The starting design was an 82-residue helical minibinder, modelled with its first two helices and their connecting loop against a loop-rich face of its target, a Streptomyces pyridoxamine 5'-phosphate oxidase family protein.

Target: MDHETARRPDHRPAPDPARSTEQLDRSEALRLLGTVSLGRIVFTHQALPAIRPMSHIVDGEDVLVQLDEGASHASLVAMPGEPGIVLAYEADAIDPDTHLGWSVVVVGYTELVVNRDEAERLAALLDPWRNEAMPRILRIRSELVTGFRLWPEPRPIPAAGEVRPRF

Starting binder: MKRPAELYRERLEKAREYFRQAIENVNLSPEEARALAGNAYKGAAEKAAKGVLEAESPEDVREILRLLKEFGEFLVEALERR

The two are predicted to dock like this:
């Protein structure tokens, strides 16, 4: 506290962000999934994993996507129920600077929406500017819903003096 | 109380109706329509296998397998009408 420039000017750098992981329950995961409109469908195509970006909505507990005319969707169409096609849909909102946020994965069977009025209603919700007759709407039944959220973690933890990367 | 062949017939009628609605109400590409038909046949065949295991008479087995064959013919005809 003297006239010594005693303190190194930046003695106190901002704390490194520590993060903790919270597993989401089903209802919160589905709610978060409904707060964004972009995700990706994960499926098997010709015996290989494939990932395709999609716009979506959540209707009840199901994920709805509208299939684009310009791409083949043969690996995504199925009759209701088993054996059906099981696939995954993922969406997230993760801040690119802090890496905090959430991610949700839905795994389930797919089916086409074949009722005309329902398909038109869902298409209007998915893309209100697109007015196509007989829209191709895929419904993903939410059989398994998992998700996590990353929070800032309080510092420090006494017993852990130093943690290495948690891996 | 229904026989296995009668239960199977009822399941196939529901599958026919769904498939018909998909072909009529959804703008599927030819490739997508064929993929849906393949998936429909696979499901029908798996349920036929379960019905055969549960059948208590040779006549039920014969009927279930005949119904599966007719279902395949229905799928072909539905695809050809597009």
């Amino acid at each position: 506290m003297d006239h010594e420039t005693a303190r190194r000017p930046d003695h106190r750098p901002a704390p490194d962000p520590a993060r903790s992981t919270e597993q989401l329950d089903r209802s919160e995961a589905l709610r978060l999934l409904g707060t964004v409109s972009l995700g990706r469908i994960v499926f098997t195509h010709q015996a290989l994993p494939a990932i395709r970006p999609m716009s979506h909505i959540v209707d009840g507990e199901d994920v709805l996507v509208q299939l684009d005319e310009g791409a083949s969707h043969a690996s995504l169409v199925a009759m209701p129920g088993e054996p059906g096609i099981v696939l995954a849909y993922e969406a997230d909102a993760i801040d690119p600077d802090t890496h905090l946020g959430w991610s949700v994965v839905v795994v389930g069977y797919t089916e086409l929406v074949v009722n005309r009025d329902e398909a038109e209603r869902l298409a209007a919700l998915l893309d209100p500017w697109r007015n196509e007759a007989m829209p191709r709407i895929l419904r993903i039944r939410s059989e398994l819903v998992t998700g996590f959220r990353l929070w800032p973690e309080p510092r420090p933890i006494p017993a852990a003096g130093e943690v290495r990367p948690r891996f | 109380m229904k026989r296995p062949a009668e239960l199977y017939r009822e399941r196939l009628e529901k599958a026919r109706e769904y498939f018909r609605q998909a072909i009529e109400n959804v703008n599927l590409s030819p490739e997508e329509a064929r993929a849906l038909a393949g998936n429909a046949y696979k499901g029908a065949a798996e349920k036929a296998a379960k019905g055969v295991l549960e059948a208590e008479s040779p006549e039920d087995v014969r009927e279930i397998l005949r119904l599966l064959k007719e279902f395949g013919e229905f799928l072909v005809e539905a695809l050809e009408r597009r």

The binder's Tyr18, Phe19, Leu36 and Ala40 surrounded the target's Met79. Its loop lay along target Met134, and helix 2 ran from target Ser72 to Glu82 and Pro83. All structures and outcomes here came from computational prediction, not measurement.

## Round 1: Positions 19 and 46

Phe19 to Thr and Glu46 to Gln replaced residues resting against the target's Met79 and Pro83, respectively. Predicted binding was greatly reduced, and no reliable complex emerged. Removing an aromatic ring from the methionine's surroundings may explain this, though neither substitution was tested alone.

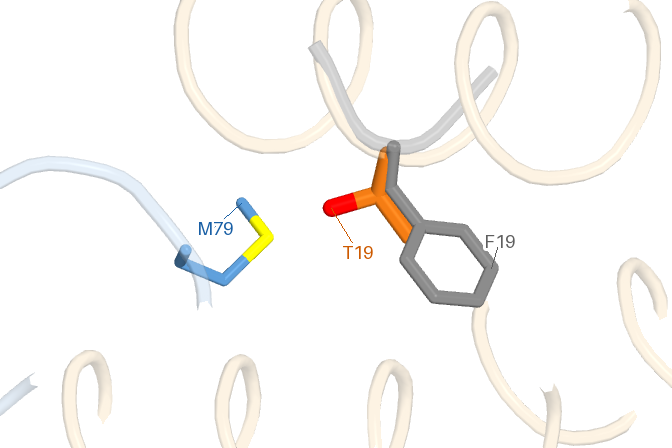
Phe19 to Thr, overlaid on the earlier pose near Met79, with the old side chain gray, the new orange and target residues blue. Dashes in these pictures mark polar contacts in a single prediction; the discussion ignores those that don't recur across predictions.

## Round 2: Positions 15 and 46

Ala15 to Trp enlarged a helix 1 residue that grazed target Met79, while Glu46 to Tyr changed a neighbour of target Pro83. The pair brought a predicted gain and became the running best. Trp15 settled against Met79, and Tyr46 lay against target Glu82 and Pro83, hydrogen-bonding to the glutamate. Better methionine burial and less charge repulsion could both have helped.

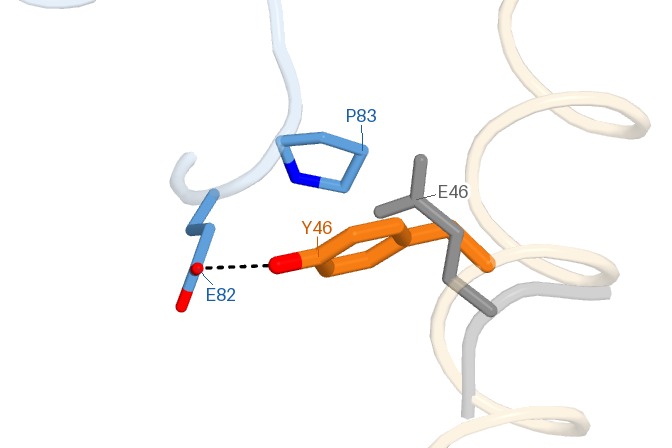
Glu46 to Tyr beside target Glu82 and Pro83.

## Round 3: Three rings and a lysine

Trp15 to Arg and Tyr46 to Leu revisited those contacts, alongside Tyr41 to Phe and Lys69 to Ser outside the interface. This variant was expected to be a weaker binder. Arg15 still touched target Met79 and bonded to the Pro80 backbone, but Leu46 lost target Glu82, a possible cause.

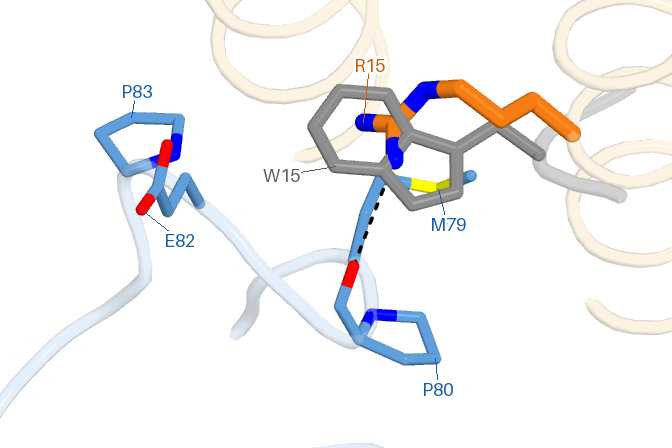
Trp15 to Arg near target Met79 and Pro80.

## Round 4: Across both helices

Ala22 to Gly, Asn25 to Ile, Leu36 to Glu and Tyr46 to Glu came together. The old residues respectively grazed target Leu112 and Val114, bonded to Val114 and Arg116, covered Val77 through Met79, and bonded to Glu82. A large predicted loss followed, leaving the binder's placement uncertain. Putting a charge in Leu36's hydrophobic surroundings was one of several plausible causes.

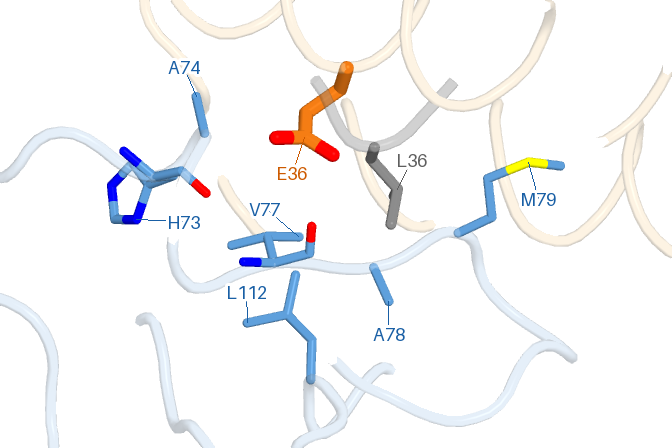
Leu36 to Glu beside target Val77, Ala78 and Met79.

## Round 5: Two arginines

Ala22 to Arg changed the small residue near target Leu112 and Val114, and Lys47 to Arg changed a salt-bridge partner of target Glu82. The pair was predicted to be severely damaging, with no dependable fit. A long, charged side chain probably suited position 22 poorly.

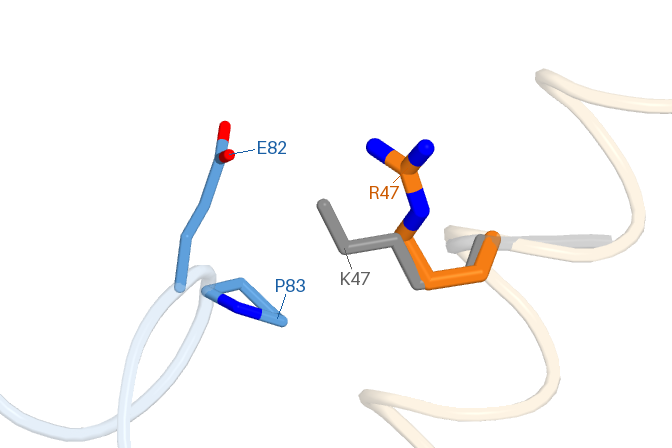
Lys47 to Arg, overlaid on the earlier pose near target Glu82 and Pro83.

## Round 6: Two isoleucines

Arg11 to Ile and Ala22 to Ile altered light helix 1 contacts, the former with target Glu82, the latter with Leu112 and Val114. Predicted binding fell sharply, and the complex became uncertain. Even a hydrophobic side chain may have been too bulky at position 22.

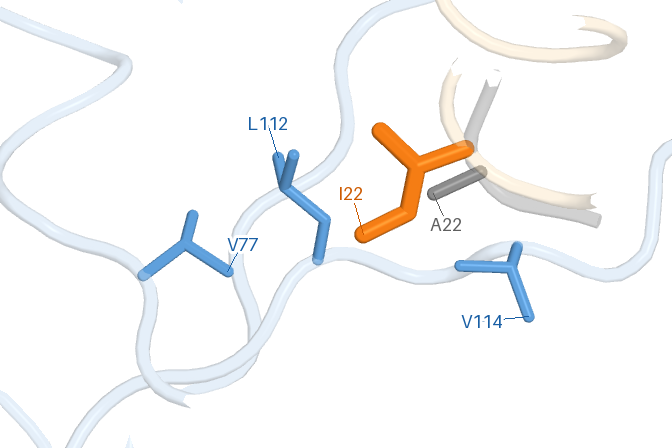
Ala22 to Ile among target Val77, Leu112 and Val114.

## Round 7: The loop and its flanks

Phe19 to Lys and Asn27 to Asp changed contacts with target Met79 and Met134. Glu31 to Met and Glu32 to His replaced acids bonded to target Ser72 and to His73 and Arg136. The predicted loss was large. No trustworthy structure explained it, though both hydrophobic and polar contacts had been edited.

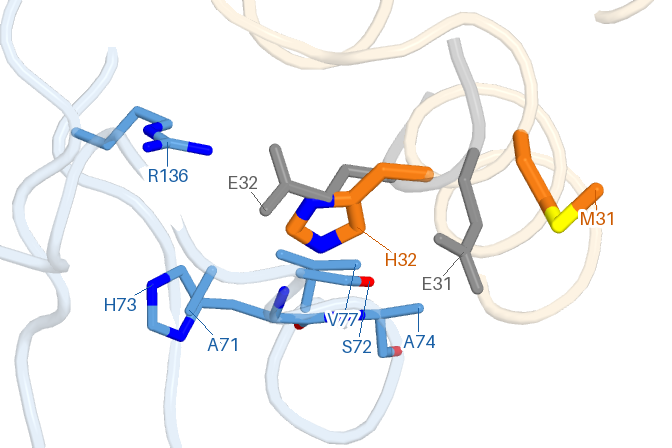
Glu32 to His and Glu31 to Met, overlaid on the earlier pose near target Ser72, His73 and Arg136.

## Round 8: Four polar residues

Gln21 to Trp, Asn27 to Trp, Glu32 to Arg and Asn39 to Ile replaced partners of target Val114, Met134, Arg136 and Val77, respectively. The result was expected to be a much weaker binder and could not be placed reliably. Repulsion between Arg32 and target Arg136 may have contributed.

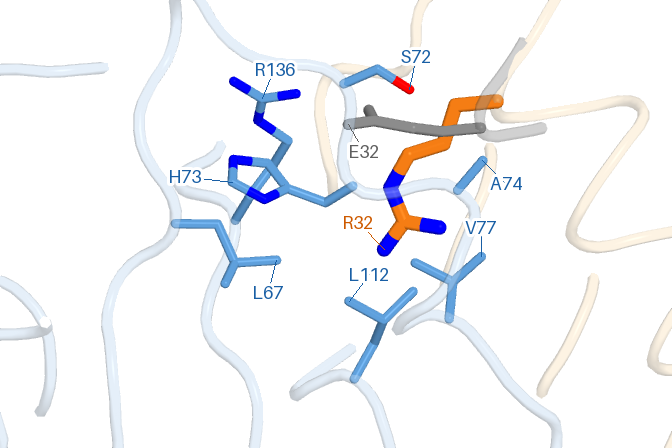
Glu32 to Arg, overlaid on the earlier pose near target His73 and Arg136.

## Round 9: Positions 32 and 58

Glu32 to Asp shortened the acid touching target His73 and Arg136, while Pro58 to Glu lay outside the interface in helix 3. Predicted binding improved, and both joined the running best. Asp32 gave up the Arg136 salt bridge but hydrogen-bonded to the backbones of both His73 and Ala74. The shorter acid may have fitted this target loop better, although Glu58 could also have contributed.

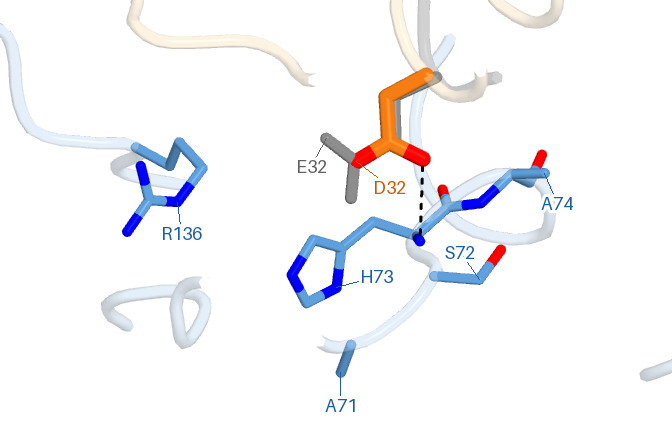
Glu32 to Asp beside target His73, Ala74 and Arg136.

## Round 10: Positions 22, 27, 32 and 40

Ala22 to Trp and Ala40 to Phe added bulk near target Val114 and Met79. Asn27 to Glu and Asp32 to Ser changed partners of target Met134 and His73. Together they were predicted to be highly damaging, yielding no convincing complex. Crowding at either alanine site was a plausible reason.

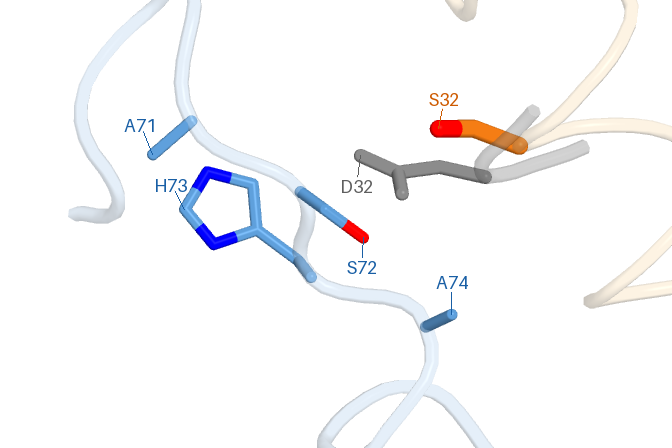
Asp32 to Ser, overlaid on the earlier pose near target His73 and Ala74.

## Round 11: A hydroxyl and an amide

Tyr18 to Phe removed a hydroxyl bonded to the target's Leu112 backbone, and Asn27 to Met altered the loop beside target Met134. Predicted binding was strongly reduced. Both new side chains still touched the target, but the hydrogen bonds to the Leu112 and Met134 backbones disappeared, suggesting that packing alone was insufficient.

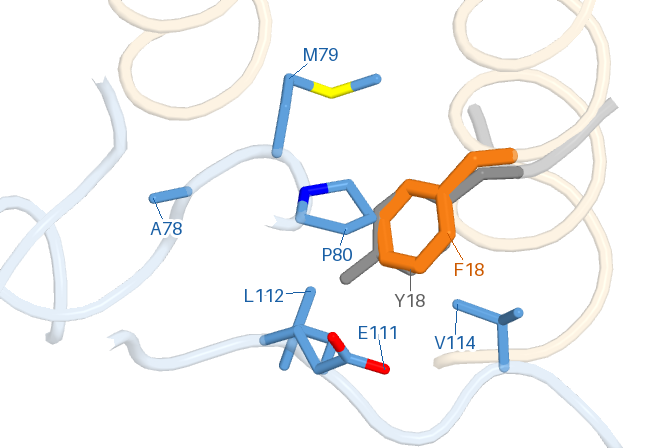
Tyr18 to Phe among target Met79, Pro80, Leu112 and Val114.

## Round 12: Returning to 15 and 46

Trp15 to Arg and Tyr46 to Leu again replaced the rings on target Met79, Glu82 and Pro83, now without other substitutions. The outcome was a predicted loss. Arg15 bonded to the target's Pro80 backbone, while Leu46 kept only Pro83. The new bond apparently could not make up for what one or both rings supplied.

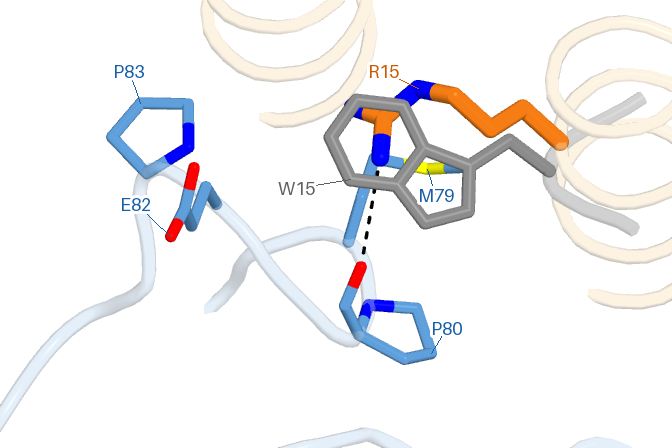
Trp15 to Arg with target Met79, Pro80, Glu82 and Pro83.

## Round 13: Mostly helix 2

Lys47 to Arg replaced a salt-bridge partner of target Glu82, and Arg11 to Leu a residue that brushed it. Lys42 to Ser and Leu53 to Glu changed positions without steady target contacts. The set was predicted to be advantageous and became the running best. Of the new residues, only Arg47 engaged the target, bonding to the Glu82 backbone and lying against Pro83. Its broad guanidinium group may have suited that loop, but its effect was not isolated.

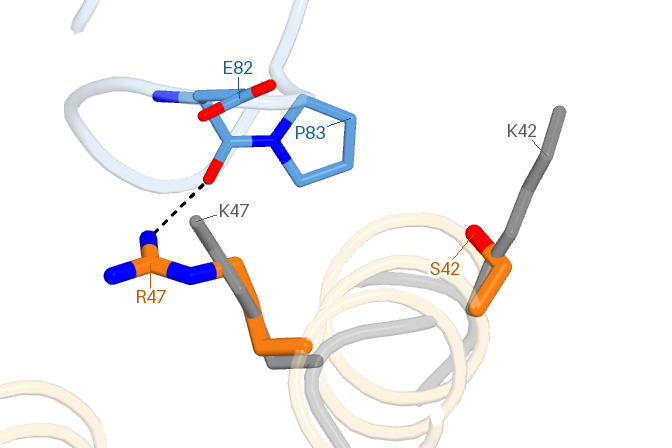
Lys47 to Arg and Lys42 to Ser near target Glu82 and Pro83.

## Round 14: Neighbours on helix 2

Tyr46 to Leu and Arg47 to Glu changed two residues holding target Glu82 and Pro83. Predicted binding was reduced. Leu46 retained Pro83, Glu47 made only glancing contact, and binder Lys50 lost its salt bridge to Glu82. Lost hydrogen bonds and repulsion between acids were likely contributors.

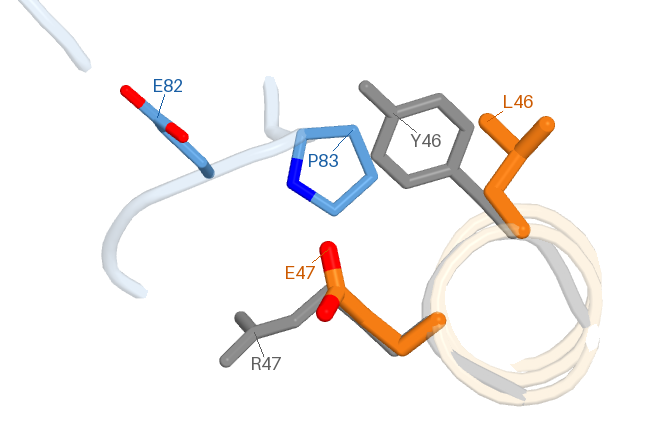
Tyr46 to Leu and Arg47 to Glu beside target Glu82 and Pro83.

## Round 15: Positions 36 and 47

Leu36 to Lys changed the residue covering target Val77 through Met79, and Arg47 to Tyr a partner of target Glu82 and Pro83. A far weaker binder was expected, with no clear binding arrangement. As in round 4, charge at position 36 may have been costly to bury.

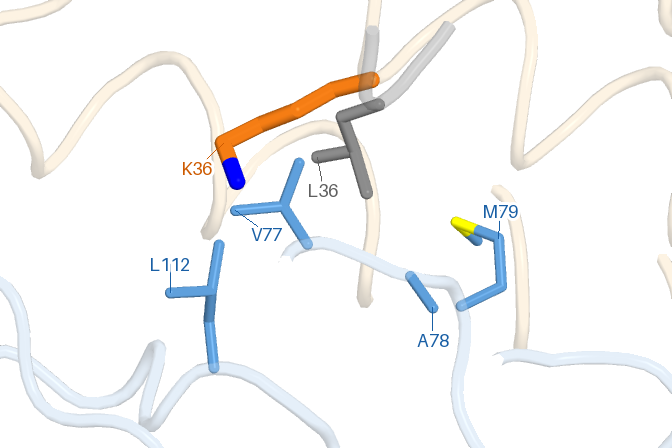
Leu36 to Lys, overlaid on the earlier pose near target Val77, Ala78 and Met79.

## Round 16: Either side of the loop

Gln21 to Phe and Ala22 to Leu lay near target Val114, while Glu31 to Ile and Asp32 to Thr replaced acids bonded to target Ser72 through Ala74. The predicted loss was steep, and the binder's position was unresolved. Crowding and lost hydrogen bonds could each have played a part.

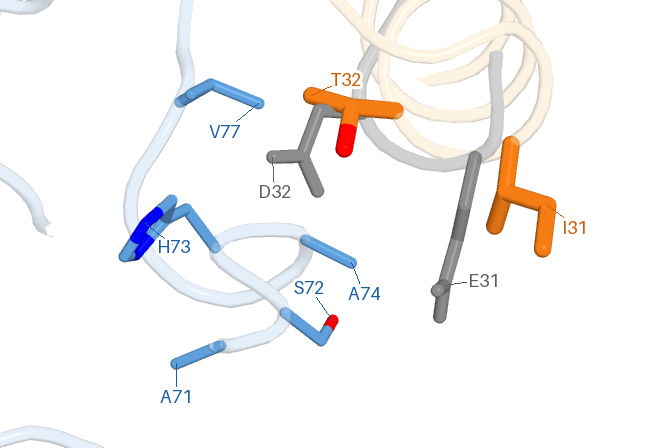
Asp32 to Thr and Glu31 to Ile, overlaid on the earlier pose near target Ser72, His73 and Ala74.

## Round 17: Within the loop

Asn27 to Met and Leu28 to Lys replaced residues lying against target Met134 and Leu112. Predicted binding was heavily reduced, without a credible complex. Lysine probably matched the target leucine poorly, though Met27 had also featured in round 11's loss.

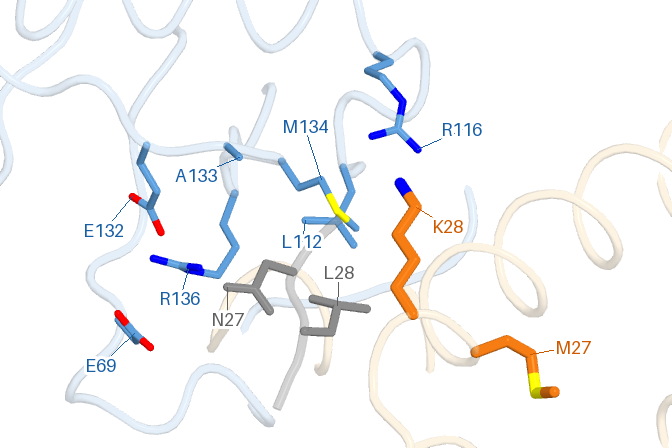
Asn27 to Met and Leu28 to Lys, overlaid on the earlier pose near target Leu112, Met134 and Arg136.

## What this target wants

The best design came from round 13 and carried the substitutions of rounds 2 and 9 too. It was expected to be a much stronger binder than the start, with a confidently modelled interface.

Final binder: MKRPAELYRELLEKWREYFRQAIENVNLSPEDARALAGNAYSGAAYRAAKGVEEAESEEDVREILRLLKEFGEFLVEALERR

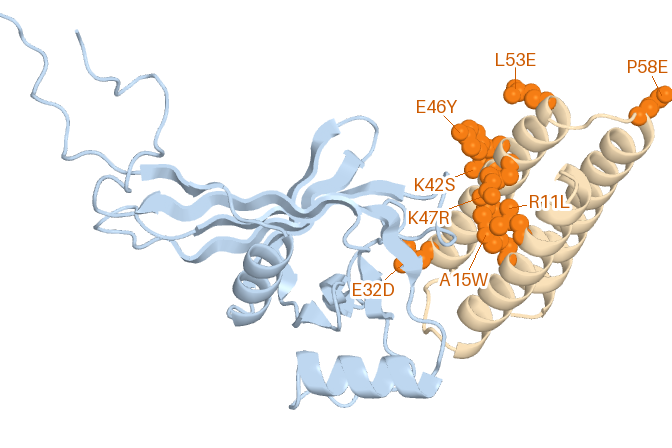
The final complex, with the target pale blue, the binder pale orange and changed side chains as orange spheres.

The predictions favored a hydrophobic cradle for target Met79, built from binder Trp15, Tyr18, Phe19, Leu36 and Ala40. Around it, they favored hydrogen bonds to the target's backbone from the side chains of Tyr18, Asn25, Asp32 and Asn39 and the backbone of Asn27. Target Glu82 and Pro83 were best served by the binder's aromatic Tyr46 and basic Arg47, with Lys50 supplying a salt bridge.

Because substitutions always came in groups, the warnings are inferences. The predictions argued against replacing the binder's small Ala22 or its loop residue Asn27, making positions 19, 28 or 36 polar or charged, giving up the tyrosines at 18 and 46, and pointing acids at target Glu82.